# Refining a minibinder against a CheX-like domain

A charged glutamate sits among methionine, tyrosine and isoleucine side chains on a largely helical surface. That surface belongs to a chemotaxis phosphatase CheX-like domain-containing protein from Eubacteriales, the target of a 69-residue minibinder.

Target sequence: MEMDMVSKAFEQAFVSVSQKLLGLQLQRRKQDNGIFLQQPVRQIMICTSGYLRMEIICDMPESMVLQIVSKMYGGGLPPDEQIPLYIKEYINIVCGHGVSSLNNTLKKVSRLSVPFYQSEIRHEDVMKEQMDVIFDTEIGTMQVELHYSGVE

Starting binder: MSLSRKEKAKRVLKRLLEEADEDSKVFRKYLLNYAENSGDDDEEALKRIRAYIEYVSESEGVDYIEELR

The two are predicted to dock like this:
Amino acid sequence: MEMDMVSKAFEQAFVSVSQKLLGLQLQRRKQDNGIFLQQPVRQIMICTSGYLRMEIICDMPESMVLQIVSKMYGGGLPPDEQIPLYIKEYINIVCGHGVSSLNNTLKKVSRLSVPFYQSEIRHEDVMKEQMDVIFDTEIGTMQVELHYSGVE
Amino acid sequence: MSLSRKEKAKRVLKRLLEEADEDSKVFRKYLLNYAENSGDDDEEALKRIRAYIEYVSESEGVDYIEELR
């Protein structure tokens, strides 16, 4: 019940932000019996705290990271050392929108952490449930893992 | 005369850059520079800059959109 609401909020956030900010169309895959992401895959994690305690992990082929960053940068690429900062900001914007939507719907407050990229990622020990959202796009396929530890 | 939409967006971006954490600073600096160097009639650039400001306003609970009017 609440899990469907949460996945829809983040689905809608990824779709709307990607379209408005980047002109990138994401389509949620309806059935996902196994997923193959083009290697190498990059991970970005952001957490919620407060009412909802979640880890949100975005798994993207490196080729998609570069293309998303290129769209944010207006074509071409920033210096290599800045690429992680651009993709972190993309995830921050998307997930900020998703959390704001949930706060309004649930009438409870959850807050975002800063995003973490690759080796910066540290996991909590007490995740109870997981739901995956898979997006197909013109630039590839990506996965969003929604890990729940609880509410309250 | 009133400030153009582009000038108002640049004012907001300067404020956002001053308040940025380390992860947001690079992109906000890029957007400000992009706004400074884009043509006055680049509607696509302005639209994306305003979309960014709208999302940041929502996340921070601060109405930067009113400053764009």
């Amino acid at each position: 019940m609440e899990m469907d609401m949460v996945s829809k909020a983040f689905e809608q956030a990824f779709v709307s932000v990607s379209q408005k900010l980047l002109g990138l169309q994401l389509q949620r895959r309806k059935q996902d019996n196994g997923i193959f992401l083009q290697q190498p895959v990059r991970q970005i994690m952001i957490c919620t705290s407060g009412y909802l305690r979640m880890e949100i992990i975005c798994d993207m082929p490196e080729s998609m990271v570069l293309q998303i960053v290129s769209k944010m940068y207006g074509g071409g690429l920033p210096p290599d050392e800045q690429i992680p900062l651009y993709i972190k900001e993309y995830i921050n914007i998307v997930c900020g929108h998703g959390v704001s939507s949930l706060n309004n719907t649930l009438k409870k407050v959850s807050r975002l952490s800063v995003p973490f990229y690759q080796s910066e990622i540290r996991h909590e020990d007490v995740m109870k449930e997981q739901m995956d959202v898979i997006f197909d796009t013109e630039i590839g396929t990506m996965q969003v893992e929604l890990h729940y530890s609880g509410v309250e | 005369m009133s400030l153009s939409r582009k000038e108002k967006a640049k004012r907001v971006l300067k404020r956002l850059l001053e308040e940025a954490d380390e992860d947001s600073k690079v992109f906000r600096k890029y957007l400000l520079n992009y706004a400074e160097n884009s043509g006055d009639d680049d509607e696509e650039a302005l639209k994306r800059i305003r979309a960014y400001i709208e999302y940041v306003s929502e996340s921070e609970g601060v109405d930067y959109i009113e400053e764009l009017r």

All structures here, and all verdicts on whether binding rises, falls or holds, come from computation rather than measurement.

The glutamate is the target's Glu89, which initially accepts hydrogen bonds from Ser24 in the binder's second helix and Tyr52 in its third. The second helix also lies against target residues Met72, Tyr73, Leu85 and Tyr86, and the third against Val17, Lys20, Leu21, Ile93 and His97. Each trial mutates the template, meaning the best binder so far, and is compared with it.

## Trial 1: Phe27 to His, Glu58 to Tyr

Changing Phe27 to His and Glu58 to Tyr ranks far lower. In the template, Phe27 packs against the target's Met72, Tyr86 and Glu89, while Glu58 hydrogen-bonds to its His97. The variant cannot be placed reliably on the target. A polar histidine may suit the mostly nonpolar site poorly, but either mutation could be responsible.

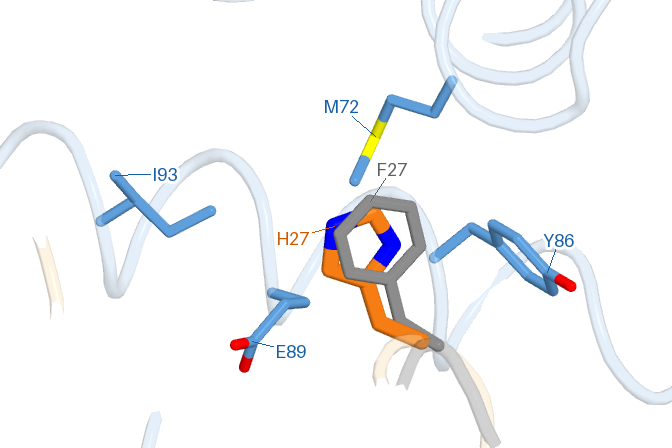
Phe27 to His, laid onto the template's pose near Met72, Tyr86 and Glu89, with the old side chain gray, the new one orange and target residues blue. These views use one predicted model apiece and draw its polar contacts as dashes; a bond that most other predictions lack is treated as absent in the text.

## Trial 2: Tyr55 to Leu

Tyr55 to Leu, in the third helix, is predicted to be helpful. The tyrosine lies against the target's Val17, Lys20, Ile93 and His97. Leucine keeps Val17 and Lys20, trades Ile93 for Leu21, and hydrogen-bonds to His97 through its backbone.

A compact, branched side chain probably fits this aliphatic patch better than a long phenol. The gain comes even though the binder's Ala51 draws away from target Lys20 and its Glu58 loses the hydrogen bond to His97. The Leu55 design becomes the template.

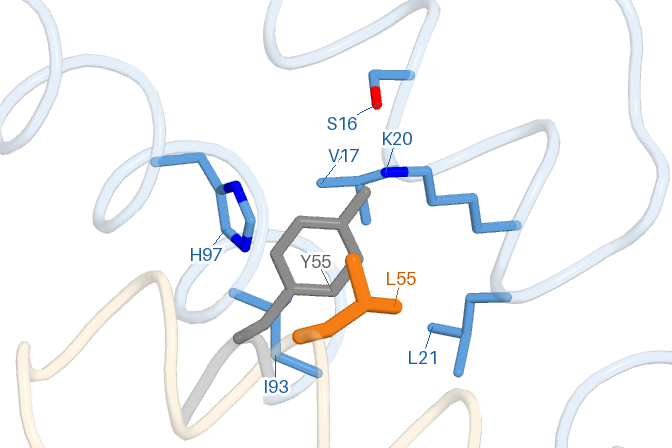
Tyr55 to Leu beside the target's Val17, Lys20, Leu21, Ile93 and His97.

## Trial 3: Arg48 to Ala, Tyr52 to Trp

With Arg48 changed to Ala and Tyr52 to Trp, the design ranks lower. Arginine reaches from the third helix to hydrogen-bond with the backbone of target Met72, whereas alanine makes no lasting contact. Tryptophan keeps the packing on target Ile93 and adds Leu21, but gives up the hydrogen bond to Glu89. The lost polar contacts may outweigh the added packing and a new salt bridge from binder Arg28 to Glu89.

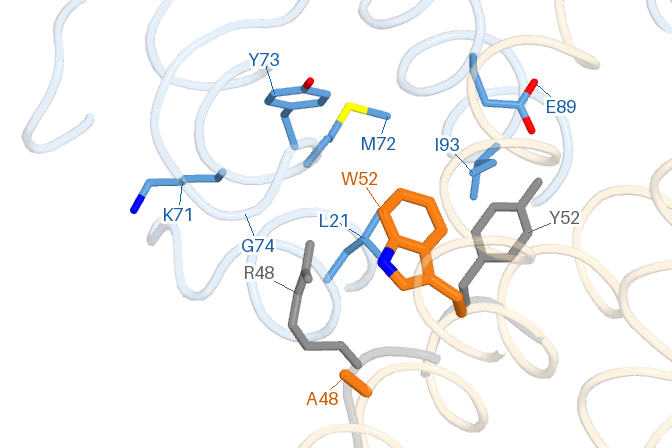
Arg48 to Ala and Tyr52 to Trp, with the target's Leu21, Met72, Glu89 and Ile93.

## Trial 4: Ser24 to Lys, Arg28 to Pro

Ser24 to Lys together with Arg28 to Pro is predicted to be very harmful. Lysine might seem a natural partner for target Glu89, yet it only grazes that residue and Asn92, and the serine's hydrogen bond is gone. Proline loses the arginine's faint contact with Glu89 and may distort the second helix. The salt bridge from binder Asp23 to target Lys88 also breaks. The effects of the two mutations cannot be separated.

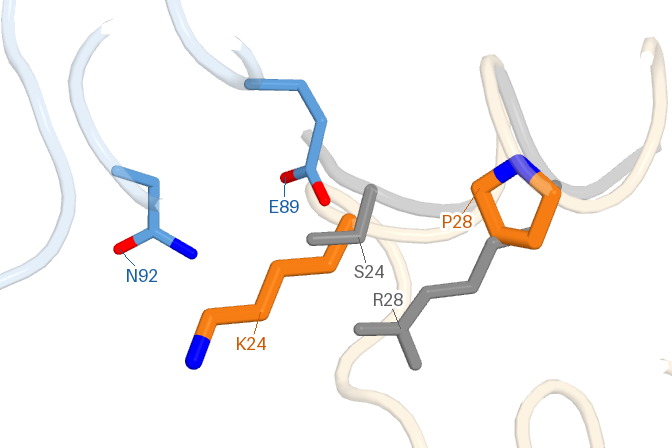
Ser24 to Lys and Arg28 to Pro near the target's Glu89 and Asn92.

## Trial 5: Ser24 to Asp, Tyr52 to Phe

The pairing of Ser24 to Asp with Tyr52 to Phe ranks much lower. Both original side chains offer a hydroxyl to target Glu89. Phenylalanine still packs on target Ile93 but has no hydroxyl, and aspartate puts a negative charge beside the glutamate. Repulsion and lost hydrogen bonds plausibly combine, although binder Arg28 forms a salt bridge with Glu89.

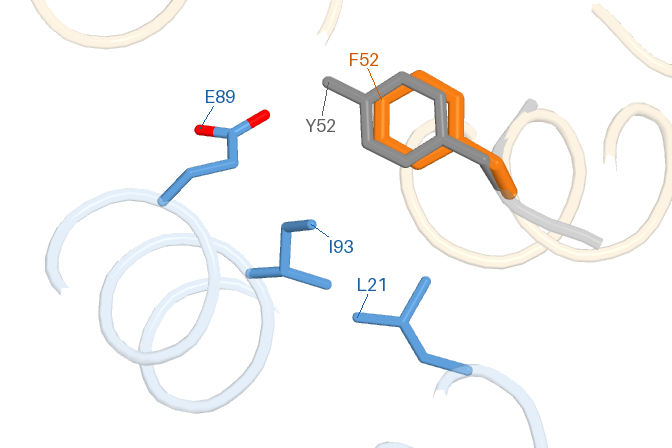
Tyr52 to Phe among the target's Leu21, Glu89 and Ile93.

## Trial 6: Ala51 to Leu

Ala51 to Leu is predicted to be harmless, but brings no gain. Both side chains merely brush target Lys20 from the third helix, so the extra bulk apparently finds little to pack against. The template keeps alanine.

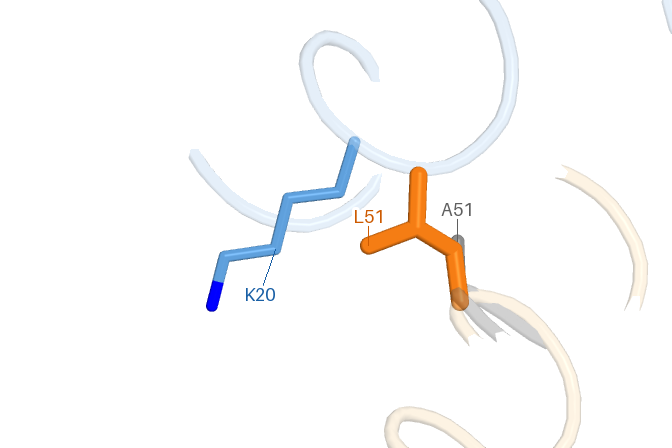
Ala51 to Leu next to the target's Lys20.

## Trial 7: Phe27 to Asp

Mutating Phe27 to Asp ranks far lower, and leaves no dependable model of the complex. Aspartate removes the ring that rests on the target's Met72 and Tyr86, and in the template's pose it would bring a like charge toward Glu89. This single mutation suggests that the interface leans heavily on position 27.

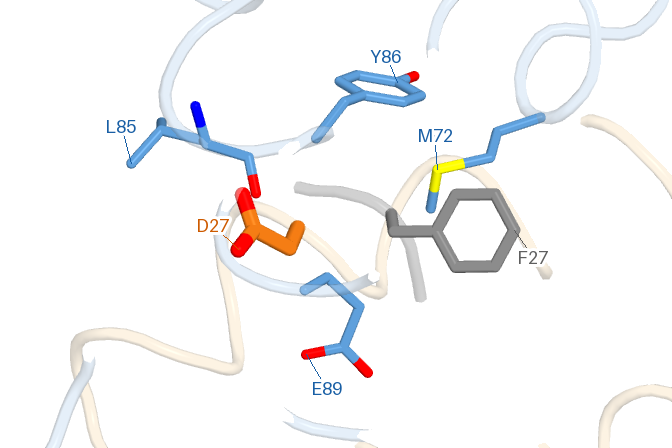
Phe27 to Asp, laid onto the template's pose beside the target's Met72, Leu85, Tyr86 and Glu89.

## Trial 8: Asp21 to Thr, Leu55 to Lys

Asp21 to Thr combined with Leu55 to Lys is predicted to do great harm. The variant's position on the target is uncertain. Binder Asp21 sits in a loop and hardly reaches target Val114, so suspicion falls more on the lysine, which would carry a charge into the nonpolar patch near target Lys20. That remains an inference, since both residues change.

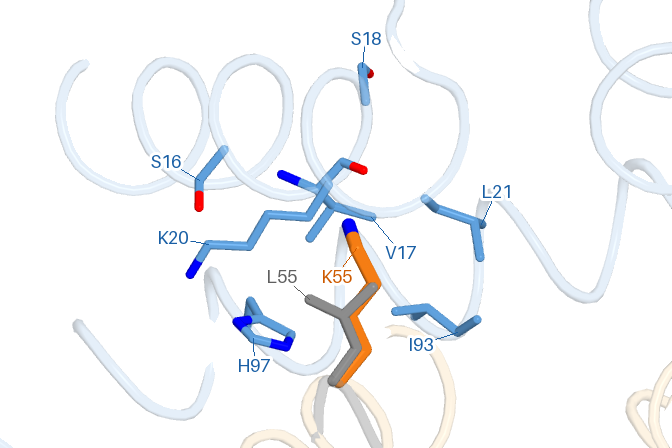
Leu55 to Lys, laid onto the template's pose near the target's Val17, Lys20 and Leu21.

## Trial 9: Leu55 to Asn

On its own, Leu55 to Asn ranks much lower. Asparagine keeps contact with target Val17 but loses Lys20, Leu21 and the backbone hydrogen bond to His97. New hydrogen bonds from binder Glu58 and Ser59, to the target's His97 and Ser100 respectively, do not compensate. Because asparagine resembles leucine in shape, its polarity is the likely problem.

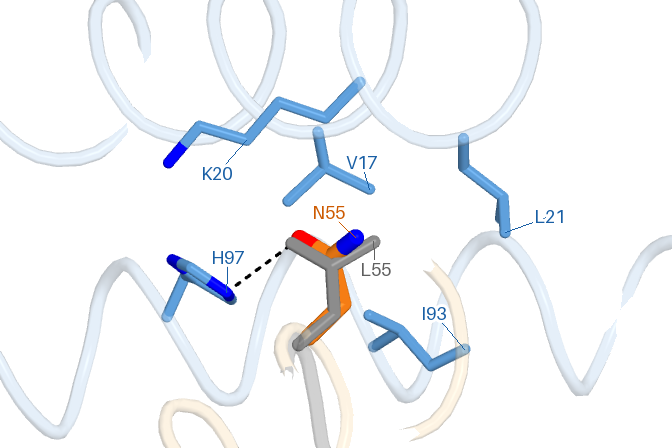
Leu55 to Asn facing the target's Val17, Lys20 and Leu21.

## Trial 10: Arg48 to Asn, Leu55 to Gly

A design carrying Arg48 to Asn and Leu55 to Gly ranks far below the template. No trustworthy bound arrangement emerges. Asparagine is probably too short to reach the backbone of target Met72, while glycine offers nothing to Val17 and Leu21 and tends to loosen helices. Either could contribute.

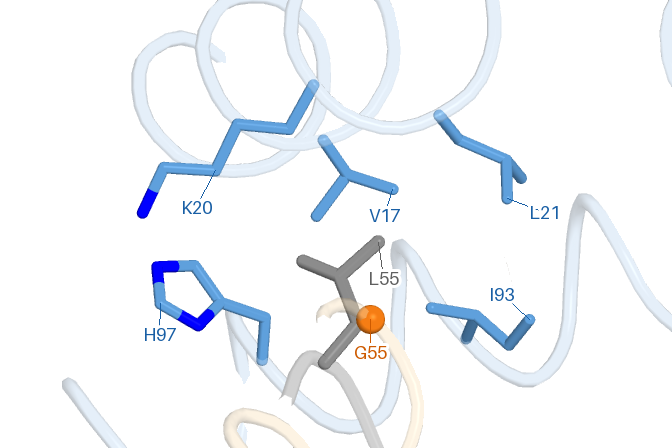
Leu55 to Gly, with the target's Val17, Lys20, Leu21, Ile93 and His97.

## Trial 11: Val26 to Pro, Ser59 to Ala

Together, Val26 to Pro and Ser59 to Ala rank higher. Proline keeps the valine's packing on the target's Gln82, Leu85 and Tyr86, and its backbone gains a hydrogen bond to Tyr86. Alanine rests on target Gly96 as serine does.

Elsewhere, binder Phe27 reaches target Leu21, Arg28 forms a salt bridge with Glu89, and Arg48 adds a hydrogen bond to the backbone of Lys71. Proline often disrupts helices, but near the start of one it may settle a useful conformation. Neither mutation is tested alone, and both enter the new template.

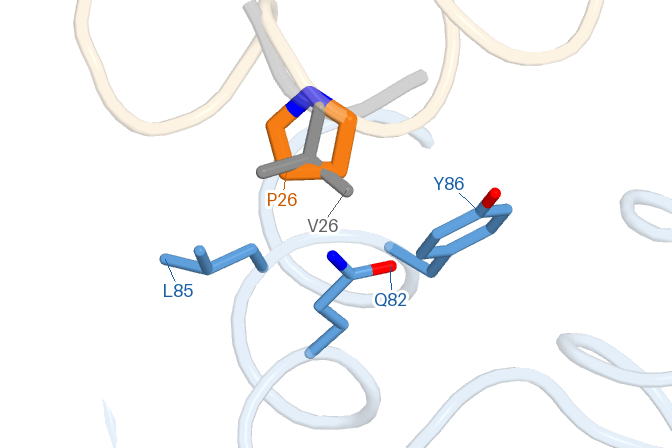
Val26 to Pro against the target's Gln82, Leu85 and Tyr86.

## Trial 12: Val12 to Ala

Val12 to Ala leaves the ranking essentially unchanged. This position in the first helix has no persistent target contact with either side chain, and small shifts elsewhere in the interface have no clear net effect. Valine stays.

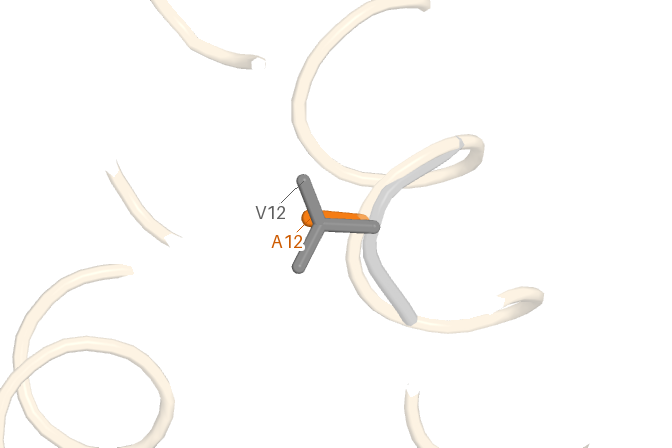
Val12 to Ala, with no target residue close enough to be drawn.

## Trial 13: Pro26 to Trp

Pro26 to Trp is predicted to be strongly harmful. Tryptophan still touches the target's Gln82 and Leu85 but loses both the packing and the hydrogen bond with Tyr86. The neighboring binder Phe27 also loses target Leu21. A site that accepts valine and proline seems too tight for an indole ring.

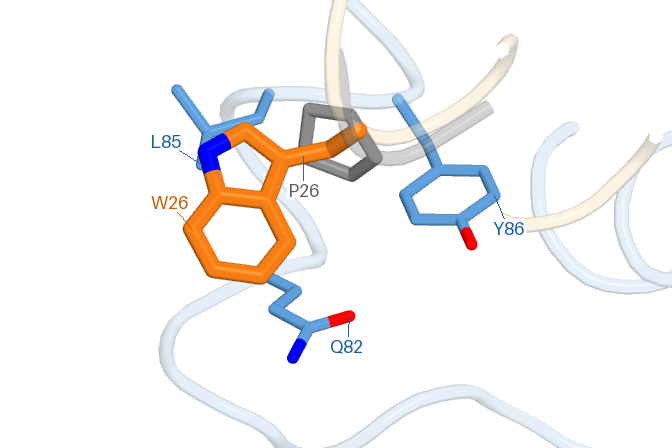
Pro26 to Trp beside the target's Gln82, Leu85 and Tyr86.

## Trial 14: Arg28 to Gly

Arg28 to Gly ranks about level with the template. Its salt bridge to target Glu89 disappears, as do the links from binder Ser24 to Glu89 and from Asp23 to target Lys88. New packing, from binder Lys25 and Pro26 onto Glu89 and from Asp23 onto target Leu85, may offset these losses. The polar contacts here therefore look replaceable, though the template retains arginine.

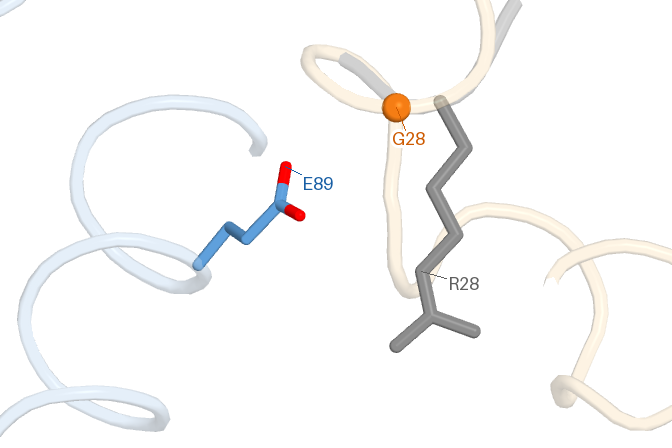
Arg28 to Gly near the target's Glu89.

## Trial 15: Phe27 to Trp

Replacing Phe27 with Trp ranks far lower. Tryptophan keeps the packing on the target's Leu21, Met72, Tyr86 and Glu89, and even adds a hydrogen bond to the Met72 backbone. These contacts do not explain the drop. The larger ring may strain a site that phenylalanine already fills.

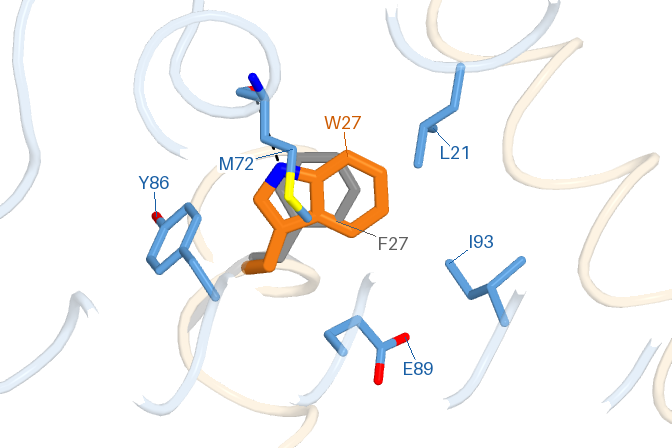
Phe27 to Trp among the target's Leu21, Met72, Tyr86 and Glu89.

## Trial 16: Ser24 to Lys, Phe27 to Leu

Predicted harm is large when Ser24 changes to Lys and Phe27 to Leu. Lysine again only skims the target's Glu89 and Asn92, and binder Asp23 parts from target Lys88. Leucine holds on to Met72, Tyr86 and Glu89 but falls short of Leu21. Since similar polar losses are tolerated in trial 14, an underfilled site is a plausible factor, though lysine may share the blame.

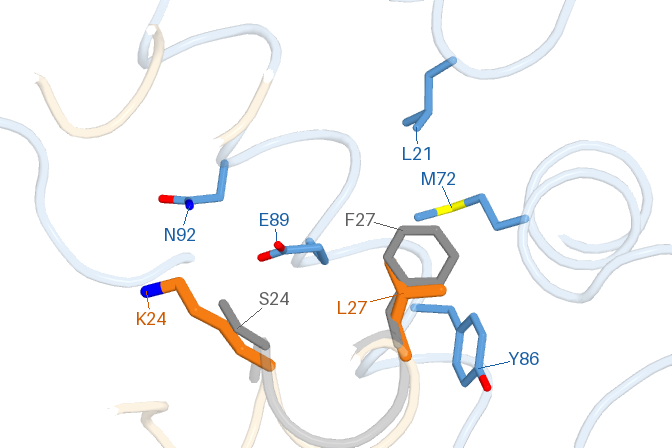
Ser24 to Lys and Phe27 to Leu, with the target's Leu21, Met72, Tyr86, Glu89 and Asn92.

## Trial 17: Leu46 to Phe, Ala59 to Ser

Leu46 to Phe with Ala59 to Ser is predicted to be harmless, without improving on the template, and is not kept. Position 46 in the third helix stays clear of the target, and serine packs on target Gly96 just as alanine does. This hints, without proving it, that proline matters more than alanine in trial 11.

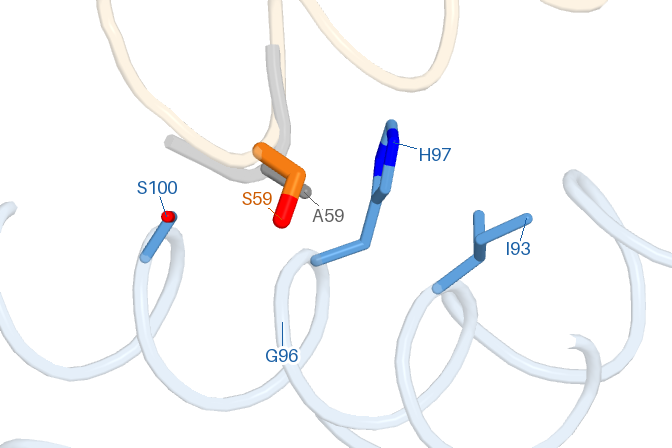
Ala59 to Ser near the target's Ile93, Gly96, His97 and Ser100.

## The final design

The best design is the template from trial 11, carrying Val26 to Pro, Tyr55 to Leu and Ser59 to Ala. It ranks far higher than the starting binder, and its interface is modelled with confidence.

Final binder: MSLSRKEKAKRVLKRLLEEADEDSKPFRKYLLNYAENSGDDDEEALKRIRAYIELVSEAEGVDYIEELR

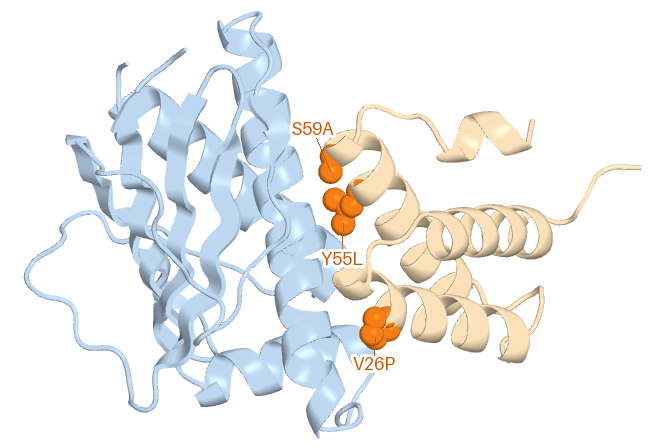
The final complex, with the target pale blue, the binder pale orange and the side chains that differ from the start as orange spheres.

## What this target wants

The predictions favor well-fitted nonpolar side chains at the center of the interface. Binder position 27 does best with phenylalanine against the target's Leu21, Met72 and Tyr86, and position 55 with leucine against Val17, Lys20 and Leu21. Position 26 suits a compact residue, with proline in the best design. Avoid tryptophan at 26 or 27, and charged or small polar residues at 27 or 55.

Around this core, the predictions favor keeping Ser24 and Tyr52 as hydrogen-bond donors to target Glu89, and Arg48 against the backbone of Lys71 and Met72, although these are only ever mutated in pairs. Designs with either charge at 24 fare badly. Binder Asp23 and Tyr30 also contact the target but are untested. Positions 12, 28, 46, 51 and 59 tolerate some change, though proline at 28 remains suspect. Throughout, fit appears to matter more than added contacts.